# Mutating a minibinder against an Aha1-like C-terminal domain

The target is an Activator of Hsp90 ATPase homologue 1/2-like C-terminal domain-containing protein.

Target sequence: MTAAGSGRVDEASRLVAAAPRDVYRALVDQDALVAWLPPEGMTGHFERFDLRPGGGYRMVLAYDDPHADPGKTGEGTDVVDVAIVDLVPDRSVVQQVDFASDDPAFTGTMTMTWTVEPAGDGARVTVRATGVPSGISPEDHAAGMASSLAHLDAYVTSRS

Starting binder: NLTRAERAELFRKFAKELIKEVFGDDEELLDLIDEINAKNKLEQRWEIMDLVAEKGDEKQYRVINRALVKFLSNPNPSDEEIEEILEDALEELR

Modelled complex:
């Protein structure tokens, strides 16, 4: 096995009361992603969106209250770039994410894998991260991933 | 430890070598890669893959994509690891 003892794996999982295909759609659909991906208090839009292996997206995030934070771009926005590694319909999305930081503790490229498994009438959704920069504590990252899963859950279950 | 800019430049150098091995000394293509004004290596990867989609076939696209992913997954690859990625990619294309 490659990577034995080489790296940390951060993981979070959630049972979602929605069909696997509906959960997967929320992971790959542009309108869905703009609705649930932005953190609370922010809105987003895509400058580029090409959801296929080799493609990716650029999400521009803006604070809902412009007096709260001017953003890292200096224009009240933050930019997130994501590369798509692989897709398995209704089952998984593999993506690479860089951290926008010059701090050596945030070096490298993180790989995030979203998996969707049937579970009863719904789905078990797992997000797993490898290559996590040492500057991100496992506890903080697990909490962030759990929060993302909660937002995804709220999105897919409210669309009935 | 390398800065974000140094990592982006290292990635660009690797991508150019890979492209040269797959497509040969296509100076116009290599110049287009040098002209990518992306601030980070993931956006550079995106732009490079657009060029590959125009130039290559589906197999070349998938092999190049996989090789770039392997490179990006190692924050500090050795010369030996870089050569292995290149060799594996070329072997896949045979």
């Amino acid at each position: 096995m490659t990577a034995a003892g080489s790296g940390r794996v951060d993981e979070a999982s959630r049972l979602v009361a929605a069909a696997p295909r509906d959960v997967y759609r929320a992971l790959v659909d542009q309108d869905a992603l703009v609705a649930w991906l932005p953190p609370e208090g922010m809105t987003g839009h895509f400058e580029r969106f090409d959801l296929r292996p080799g493609g990716g997206y650029r999400m521009v995030l803006a604070y809902d209250d412009p007096h709260a934070d001017p953003g890292k771009t200096g224009e009240g926005t933050d930019v997130v770039d994501v590369a798509i590694v692989d897709l398995v319909p209704d089952r998984s999305v593999v993506q690479q994410v860089d951290f926008a930081s010059d701090d050596p503790a945030f070096t490298g490229t993180m790989t995030m894998t979203w998996t969707v498994e049937p579970a009863g009438d719904g789905a078990r959704v797992t997000v797993r991260a490898t290559g996590v920069p040492s500057g991100i504590s496992p506890e903080d990252h697990a909490a962030g991933m759990a929060s993302s899963l909660a937002h995804l859950d709220a999105y897919v279950t409210s669309r009935s | 430890n390398l800065t974000r800019a140094e990592r982006a430049e290292l990635f660009r150098k690797f991508a150019k070598e890979l492209i040269k091995e797959v497509f040969g000394d296509d100076e116009e293509l290599l110049d287009l890669i040098d002209e990518i004004n992306a601030k980070n290596k993931l956006e550079q990867r995106w732009e490079i893959m657009d060029l590959v989609a125009e130039k290559g076939d589906e197999k070349q696209y998938r092999v190049i994509n996989r090789a770039l992913v392997k490179f990006l997954s190692n924050p500090n690859p050795s010369d030996e690891e870089i050569e292995e990625i290149l060799e594996d990619a070329l072997e896949e294309l045979r």

All structures, and all verdicts on whether a mutation affects binding, are computed rather than measured.

## Trial 1: R4Q/E47V/M49F

In the starting binder, our first template, Arg4 rests on the target's Ala100–Asp102 loop, Glu47 forms a salt bridge with target Arg48, and Met49 lies against target Gly54. The variant is predicted to bind more weakly.

Gln4 hydrogen-bonds to the target's Ser101 backbone and Phe49 still covers Gly54, but Val47 finds no lasting partner. The lost salt bridge is a plausible cost, though its effect is not isolated.

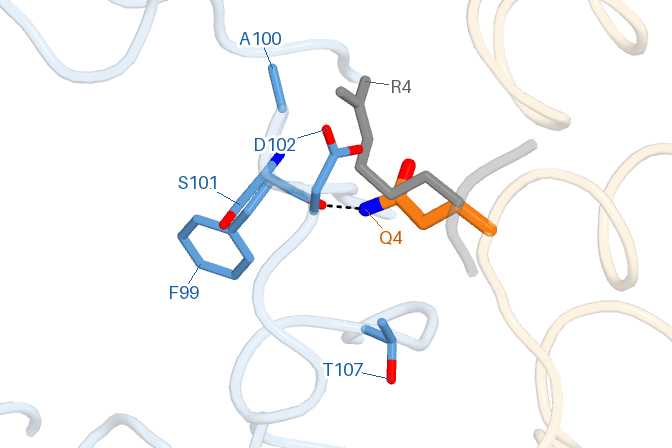
R4Q beside target residues Phe99–Asp102 and Thr107, with the old side chain gray, the new one orange and the target blue. Dashes in these pictures mark polar contacts in a single prediction; the description keeps to bonds found in a majority of the models.

## Trial 2: W46F/Y61V

Binder Trp46 lies on target Arg48, Gly56 and Tyr57. Binder Tyr61 covers target Pro53 and Gly54 and hydrogen-bonds to Arg52 and the Pro53 backbone. Together, the mutations are predicted to destabilize the complex severely.

No reliable binding arrangement emerges. Glycines leave backbone exposed for broad rings to lie on, so shrinking both aromatics probably removes much of the fit.

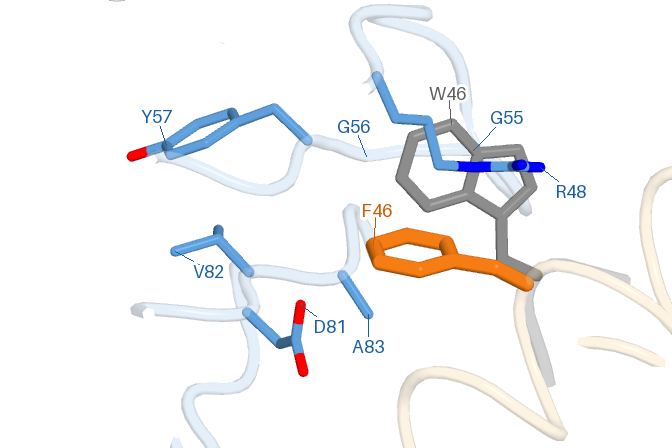
W46F with target Arg48, Gly55–Tyr57 and Asp81–Ala83.

## Trial 3: L42M/L72K

Binder Leu42 sits against target Ala83 and Gln96–Asp98, while Leu72 touches target Gln96 and Thr109. This pair comes out ahead in the prediction and becomes the template.

Met42 reaches target Asp81, Asp98 and Ala100, and Lys72 forms a salt bridge with Asp98. Binder Arg4 also gains hydrogen bonds to the loop backbone. A flexible methionine and a positive charge may suit this acidic patch, but their contributions cannot be separated.

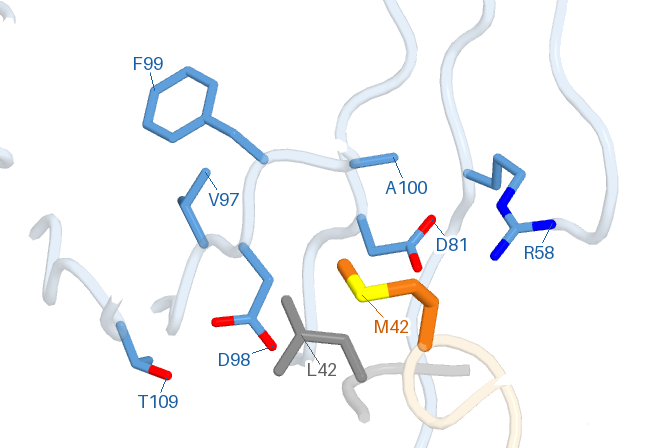
L42M with target Arg58, Asp81, Val97–Ala100 and Thr109.

## Trial 4: R45M/V69F/S73F

Binder Arg45 touches target Ala83, Val69 touches target Val85, and both join Ser73 in hydrogen-bonding to target Gln96, Val69 through its backbone. The set is predicted to be very harmful.

The binder shifts position. Met45 loses steady contact, Phe69 lies on target Gly54 and Ala83–Val85, and Phe73 meets Ala83 and Gln96. The rings may be too bulky for the original fit, and none of the new side chains can replace the hydrogen bonds to Gln96.

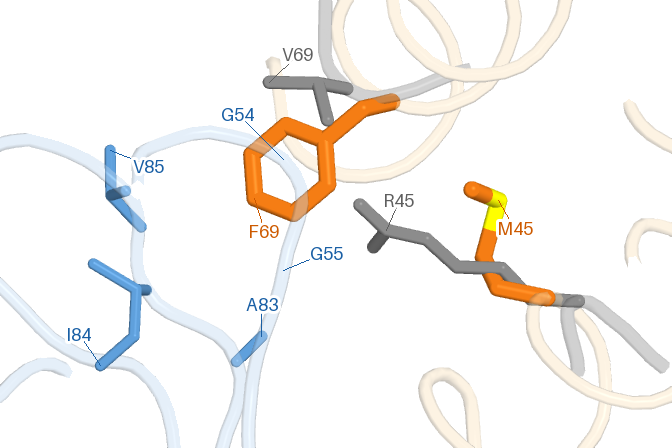
V69F and R45M with target Gly54, Gly55 and Ala83–Val85, the old binder laid onto the new pose.

## Trial 5: Y61E/N65I

Binder Tyr61 covers target Pro53 and Gly54, while Asn65 only grazes those residues, Ile84 and Val85. In the prediction, the variant falls far behind.

It has no dependable placement on the target. Glutamate probably cannot replace a flat ring, and isoleucine gives up a polar group near exposed backbone.

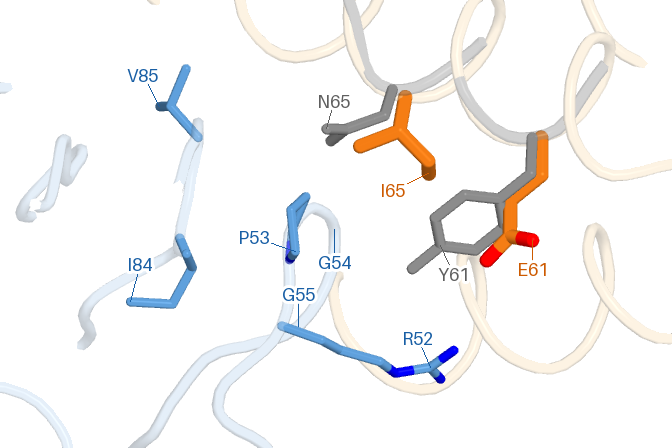
Y61E and N65I laid onto the template's pose, with target Arg52–Gly55, Ile84 and Val85.

## Trial 6: R4K/R45H/A53F

Binder Arg4 hydrogen-bonds to the backbone of target Phe99 and Ser101, Arg45 contacts target Ala83 and Gln96, and Ala53 brushes target Arg52. Tighter binding is predicted, so this variant is the new template.

Lys4 keeps the Ser101 bond and adds a salt bridge to target Asp102. His45 rests on Ala83, and Phe53 still hardly reaches Arg52. Binder Lys41 takes over from Lys72 in pairing with target Asp98. Better charge pairing could explain the gain, though no mutation is tested alone.

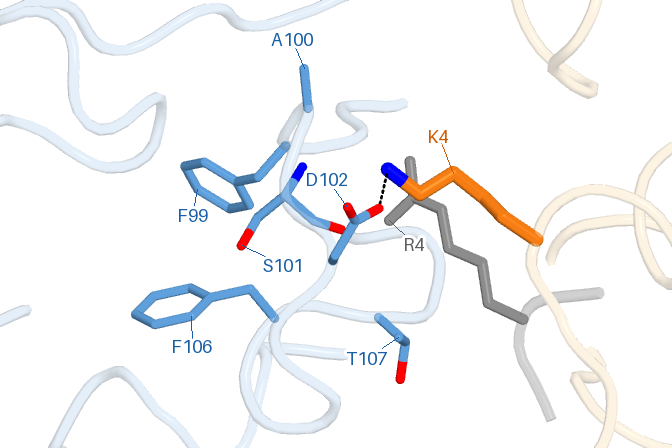
R4K with target Phe99–Asp102, Phe106 and Thr107.

## Trial 7: K41T/F53W/Y61W

Binder Lys41 pairs with target Asp98, Phe53 skims target Arg52, and Tyr61 hydrogen-bonds to Arg52 and the Pro53 backbone. The variant is predicted to bind much more weakly.

Thr41 scarcely reaches Asp98, and Trp53 adds no real contact. Trp61 leans on Arg52 and Pro53 without tyrosine's hydrogen bonds or its cover of Gly54. Losing polar interactions at separate sites probably outweighs any benefit of larger rings.

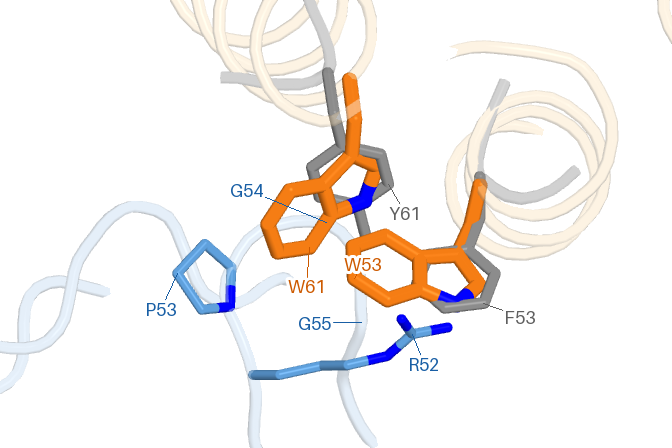
Y61W and F53W with target Arg52–Gly55.

## Trial 8: E43V/Y61F/V69A

Binder Glu43 forms a salt bridge with target Arg58, Tyr61 bonds to the target's Arg52–Pro53 loop, and Val69 sits on target Val85 and Gln96. The mutations are predicted to destabilize the complex.

Val43 has no steady partner. Phe61, lacking the hydroxyl, keeps only Gly54. Ala69 retains Val85 and the backbone bond to Gln96 but packs less. Each mutation removes something, so the cost may be shared.

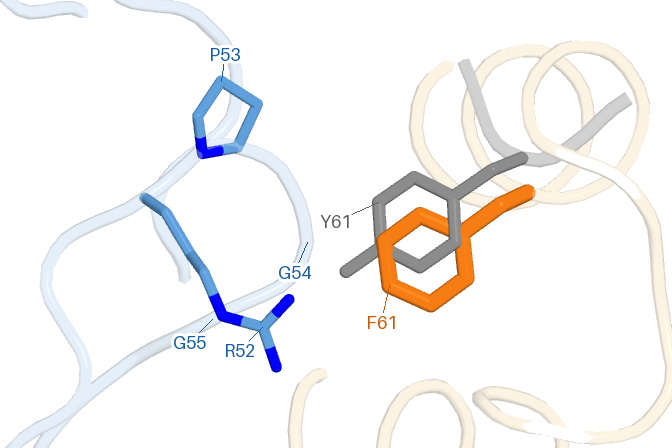
Y61F with target Arg52–Gly55.

## Trial 9: W46F/Q60E

In the current template, binder Trp46 spans target Arg48, Gly55–Arg58, Asp81 and Val82, and hydrogen-bonds to the Val82 backbone. Binder Gln60 has no regular target contact. This pair comes out far behind in the prediction.

Phe46 stays in the site and touches target Ala83, but loses Tyr57, Arg58, Asp81 and the hydrogen bond, for which it has no ring NH. Glu60 remains clear of the target, making position 46 the likelier cause.

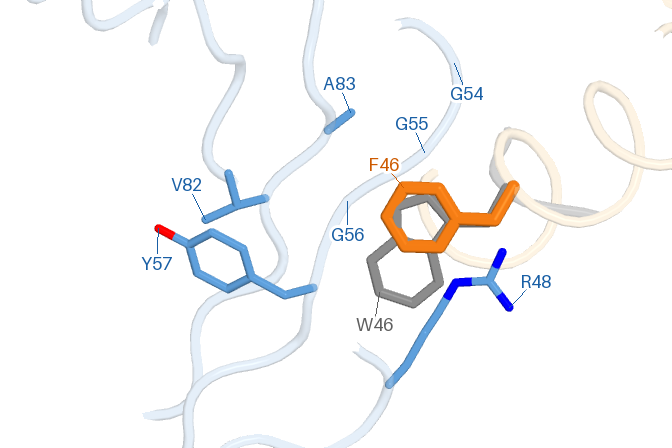
W46F with target Arg48, Gly54–Tyr57, Val82 and Ala83.

## Trial 10: N40K/K41M/W46F

Binder Asn40 lies at the fringe of target Arg58 and Asp81, Lys41 pairs with target Asp98, and Trp46 bonds to target Val82. A large loss of binding is predicted.

Lys40 brings a positive charge near Arg58, Met41 cannot form the salt bridge, and Phe46 again lacks the hydrogen bond. Repulsion probably compounds the lost attractions.

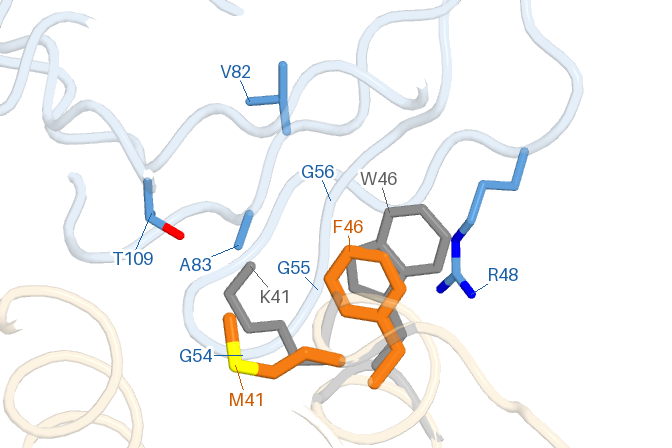
W46F and K41M with target Arg48, Gly54–Gly56, Val82, Ala83 and Thr109.

## Trial 11: K4M/V69N/S73E

Binder Lys4 bonds to target Ser101 and Asp102, Val69 sits on target Val85 and Gln96, and Ser73 hydrogen-bonds to Gln96. The combination is predicted to be harmless but no real gain, so the template stays.

Met4 lies along target Ala100–Asp102 and bonds to Asp102 through its backbone. Asn69 preserves valine's contacts, while Glu73 only grazes Gln96. These positions seem tolerant, although gains and losses could be cancelling.

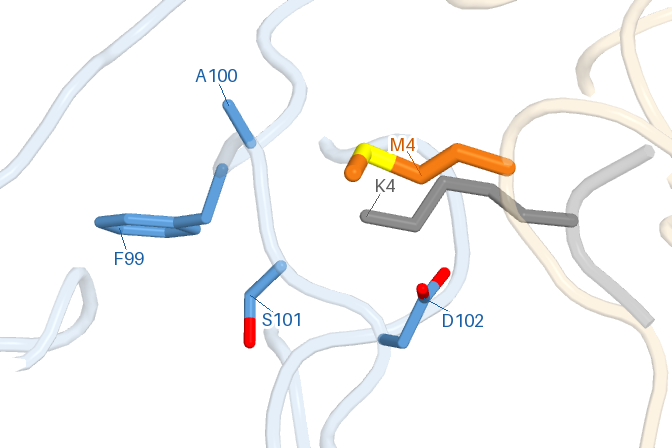
K4M with target Phe99–Asp102.

## Trial 12: K41M/W46F

Binder Lys41 supplies the salt bridge to target Asp98, and Trp46 the hydrogen bond to target Val82. Replacing them is predicted to be harmful.

Met41 barely meets the target, and Phe46 covers a smaller patch without bonding to Val82. The setback is milder than in trial 10, which differs only by N40K, supporting the idea that lysine near target Arg58 carries its own penalty.

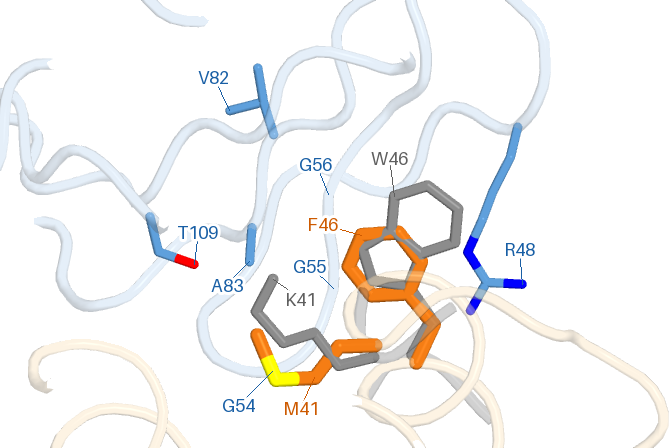
W46F and K41M with target Arg48, Gly54–Gly56, Val82, Ala83 and Thr109.

## Trial 13: W46F/K59E

Binder Trp46 stretches from target Arg48 to Val82, whereas Lys59 makes no lasting target contact. The complex is predicted to be strongly destabilized.

Phe46 keeps only Arg48, Gly55, Gly56 and a new contact with Ala83, and Glu59 stays off the target. The smaller ring is again the likely cost. Contacts do not explain why this fares worse than trial 12, though the charge reversal may contribute.

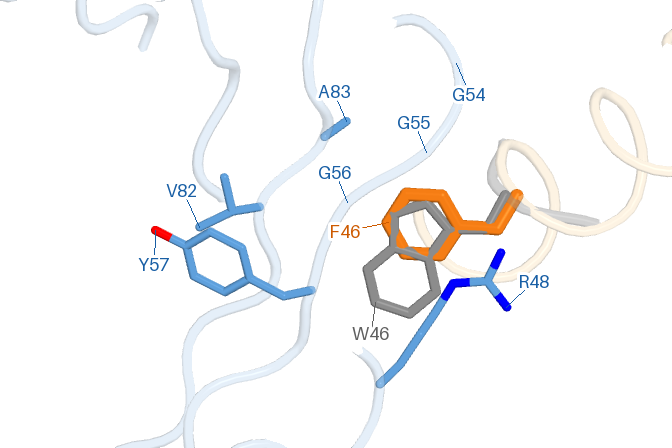
W46F with target Arg48, Gly54–Tyr57, Val82 and Ala83.

## Trial 14: M49T/Y61W/S73T

Binder Met49 and Tyr61 both touch target Gly54, Tyr61 also bonds to Arg52 and Pro53, and Ser73 bonds to target Gln96. The prediction puts this variant behind the template.

Thr49 adds a hydrogen bond to the Gly54 backbone, and Thr73 keeps the one to Gln96. Trp61 bonds to Pro53 but loses Arg52 and its packing on the loop, which is the most likely cost.

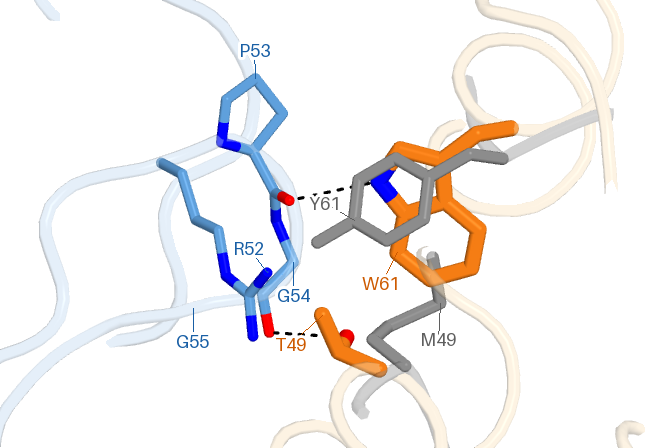
Y61W and M49T with target Arg52–Gly55.

## Trial 15: W46H/Y61F/K72A

Binder Trp46 bonds to target Val82, Tyr61 to target Arg52 and Pro53, and Lys72 to target Gln96. Binding is predicted to be far weaker.

His46 keeps the Val82 bond but covers less surface, Phe61 makes no hydrogen bonds, and Ala72 hardly reaches the target. Salt bridges to target Arg52 and Arg58 also disappear. A hydrogen bond at position 46 may be insufficient without tryptophan's breadth, though the other mutations cloud that reading.

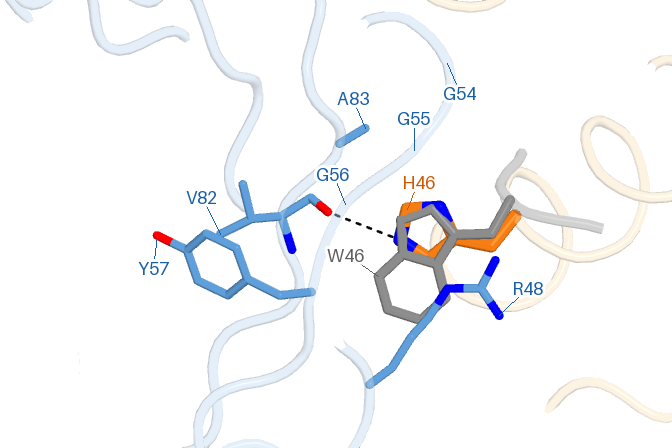
W46H with target Arg48, Gly54–Tyr57, Val82 and Ala83.

## What this target wants from a binder

The best design comes from trial 6 and carries R4K/L42M/R45H/A53F/L72K. It is predicted to bind far more tightly than the starting binder, with a confidently modelled interface.

Final binder: NLTKAERAELFRKFAKELIKEVFGDDEELLDLIDEINAKNKMEQHWEIMDLVFEKGDEKQYRVINRALVKFKSNPNPSDEEIEEILEDALEELR

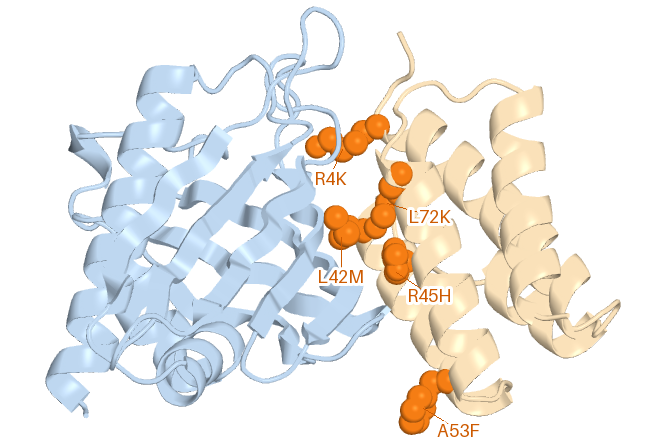
The final complex, with the target pale blue, the binder pale orange and side chains that differ from the start as orange spheres.

The predictions favor two aromatics that both pack and hydrogen-bond: binder Trp46 over the target's Gly55–Arg58 strand and Val82, and Tyr61 on its Arg52–Gly54 loop. Every variant replacing either falls behind, although always alongside other mutations.

Around them, the predictions favor complementary charges, with binder Lys41 facing target Asp98, Glu43 facing Arg58, and Asp50 facing Arg48 and Arg52. Flexible Met42 fits the target's strand surface around Ala83 and Val97, and polar Lys72 suits target Gln96. Binder positions 4, 69 and 73 appear more forgiving, with modestly sized side chains preferred at the last two.

The changes to avoid, by these predictions, are shrinking or swapping the two aromatics, removing the salt bridges at binder positions 41 and 43, placing a positive charge at position 40, and crowding positions 69 and 73 with large rings.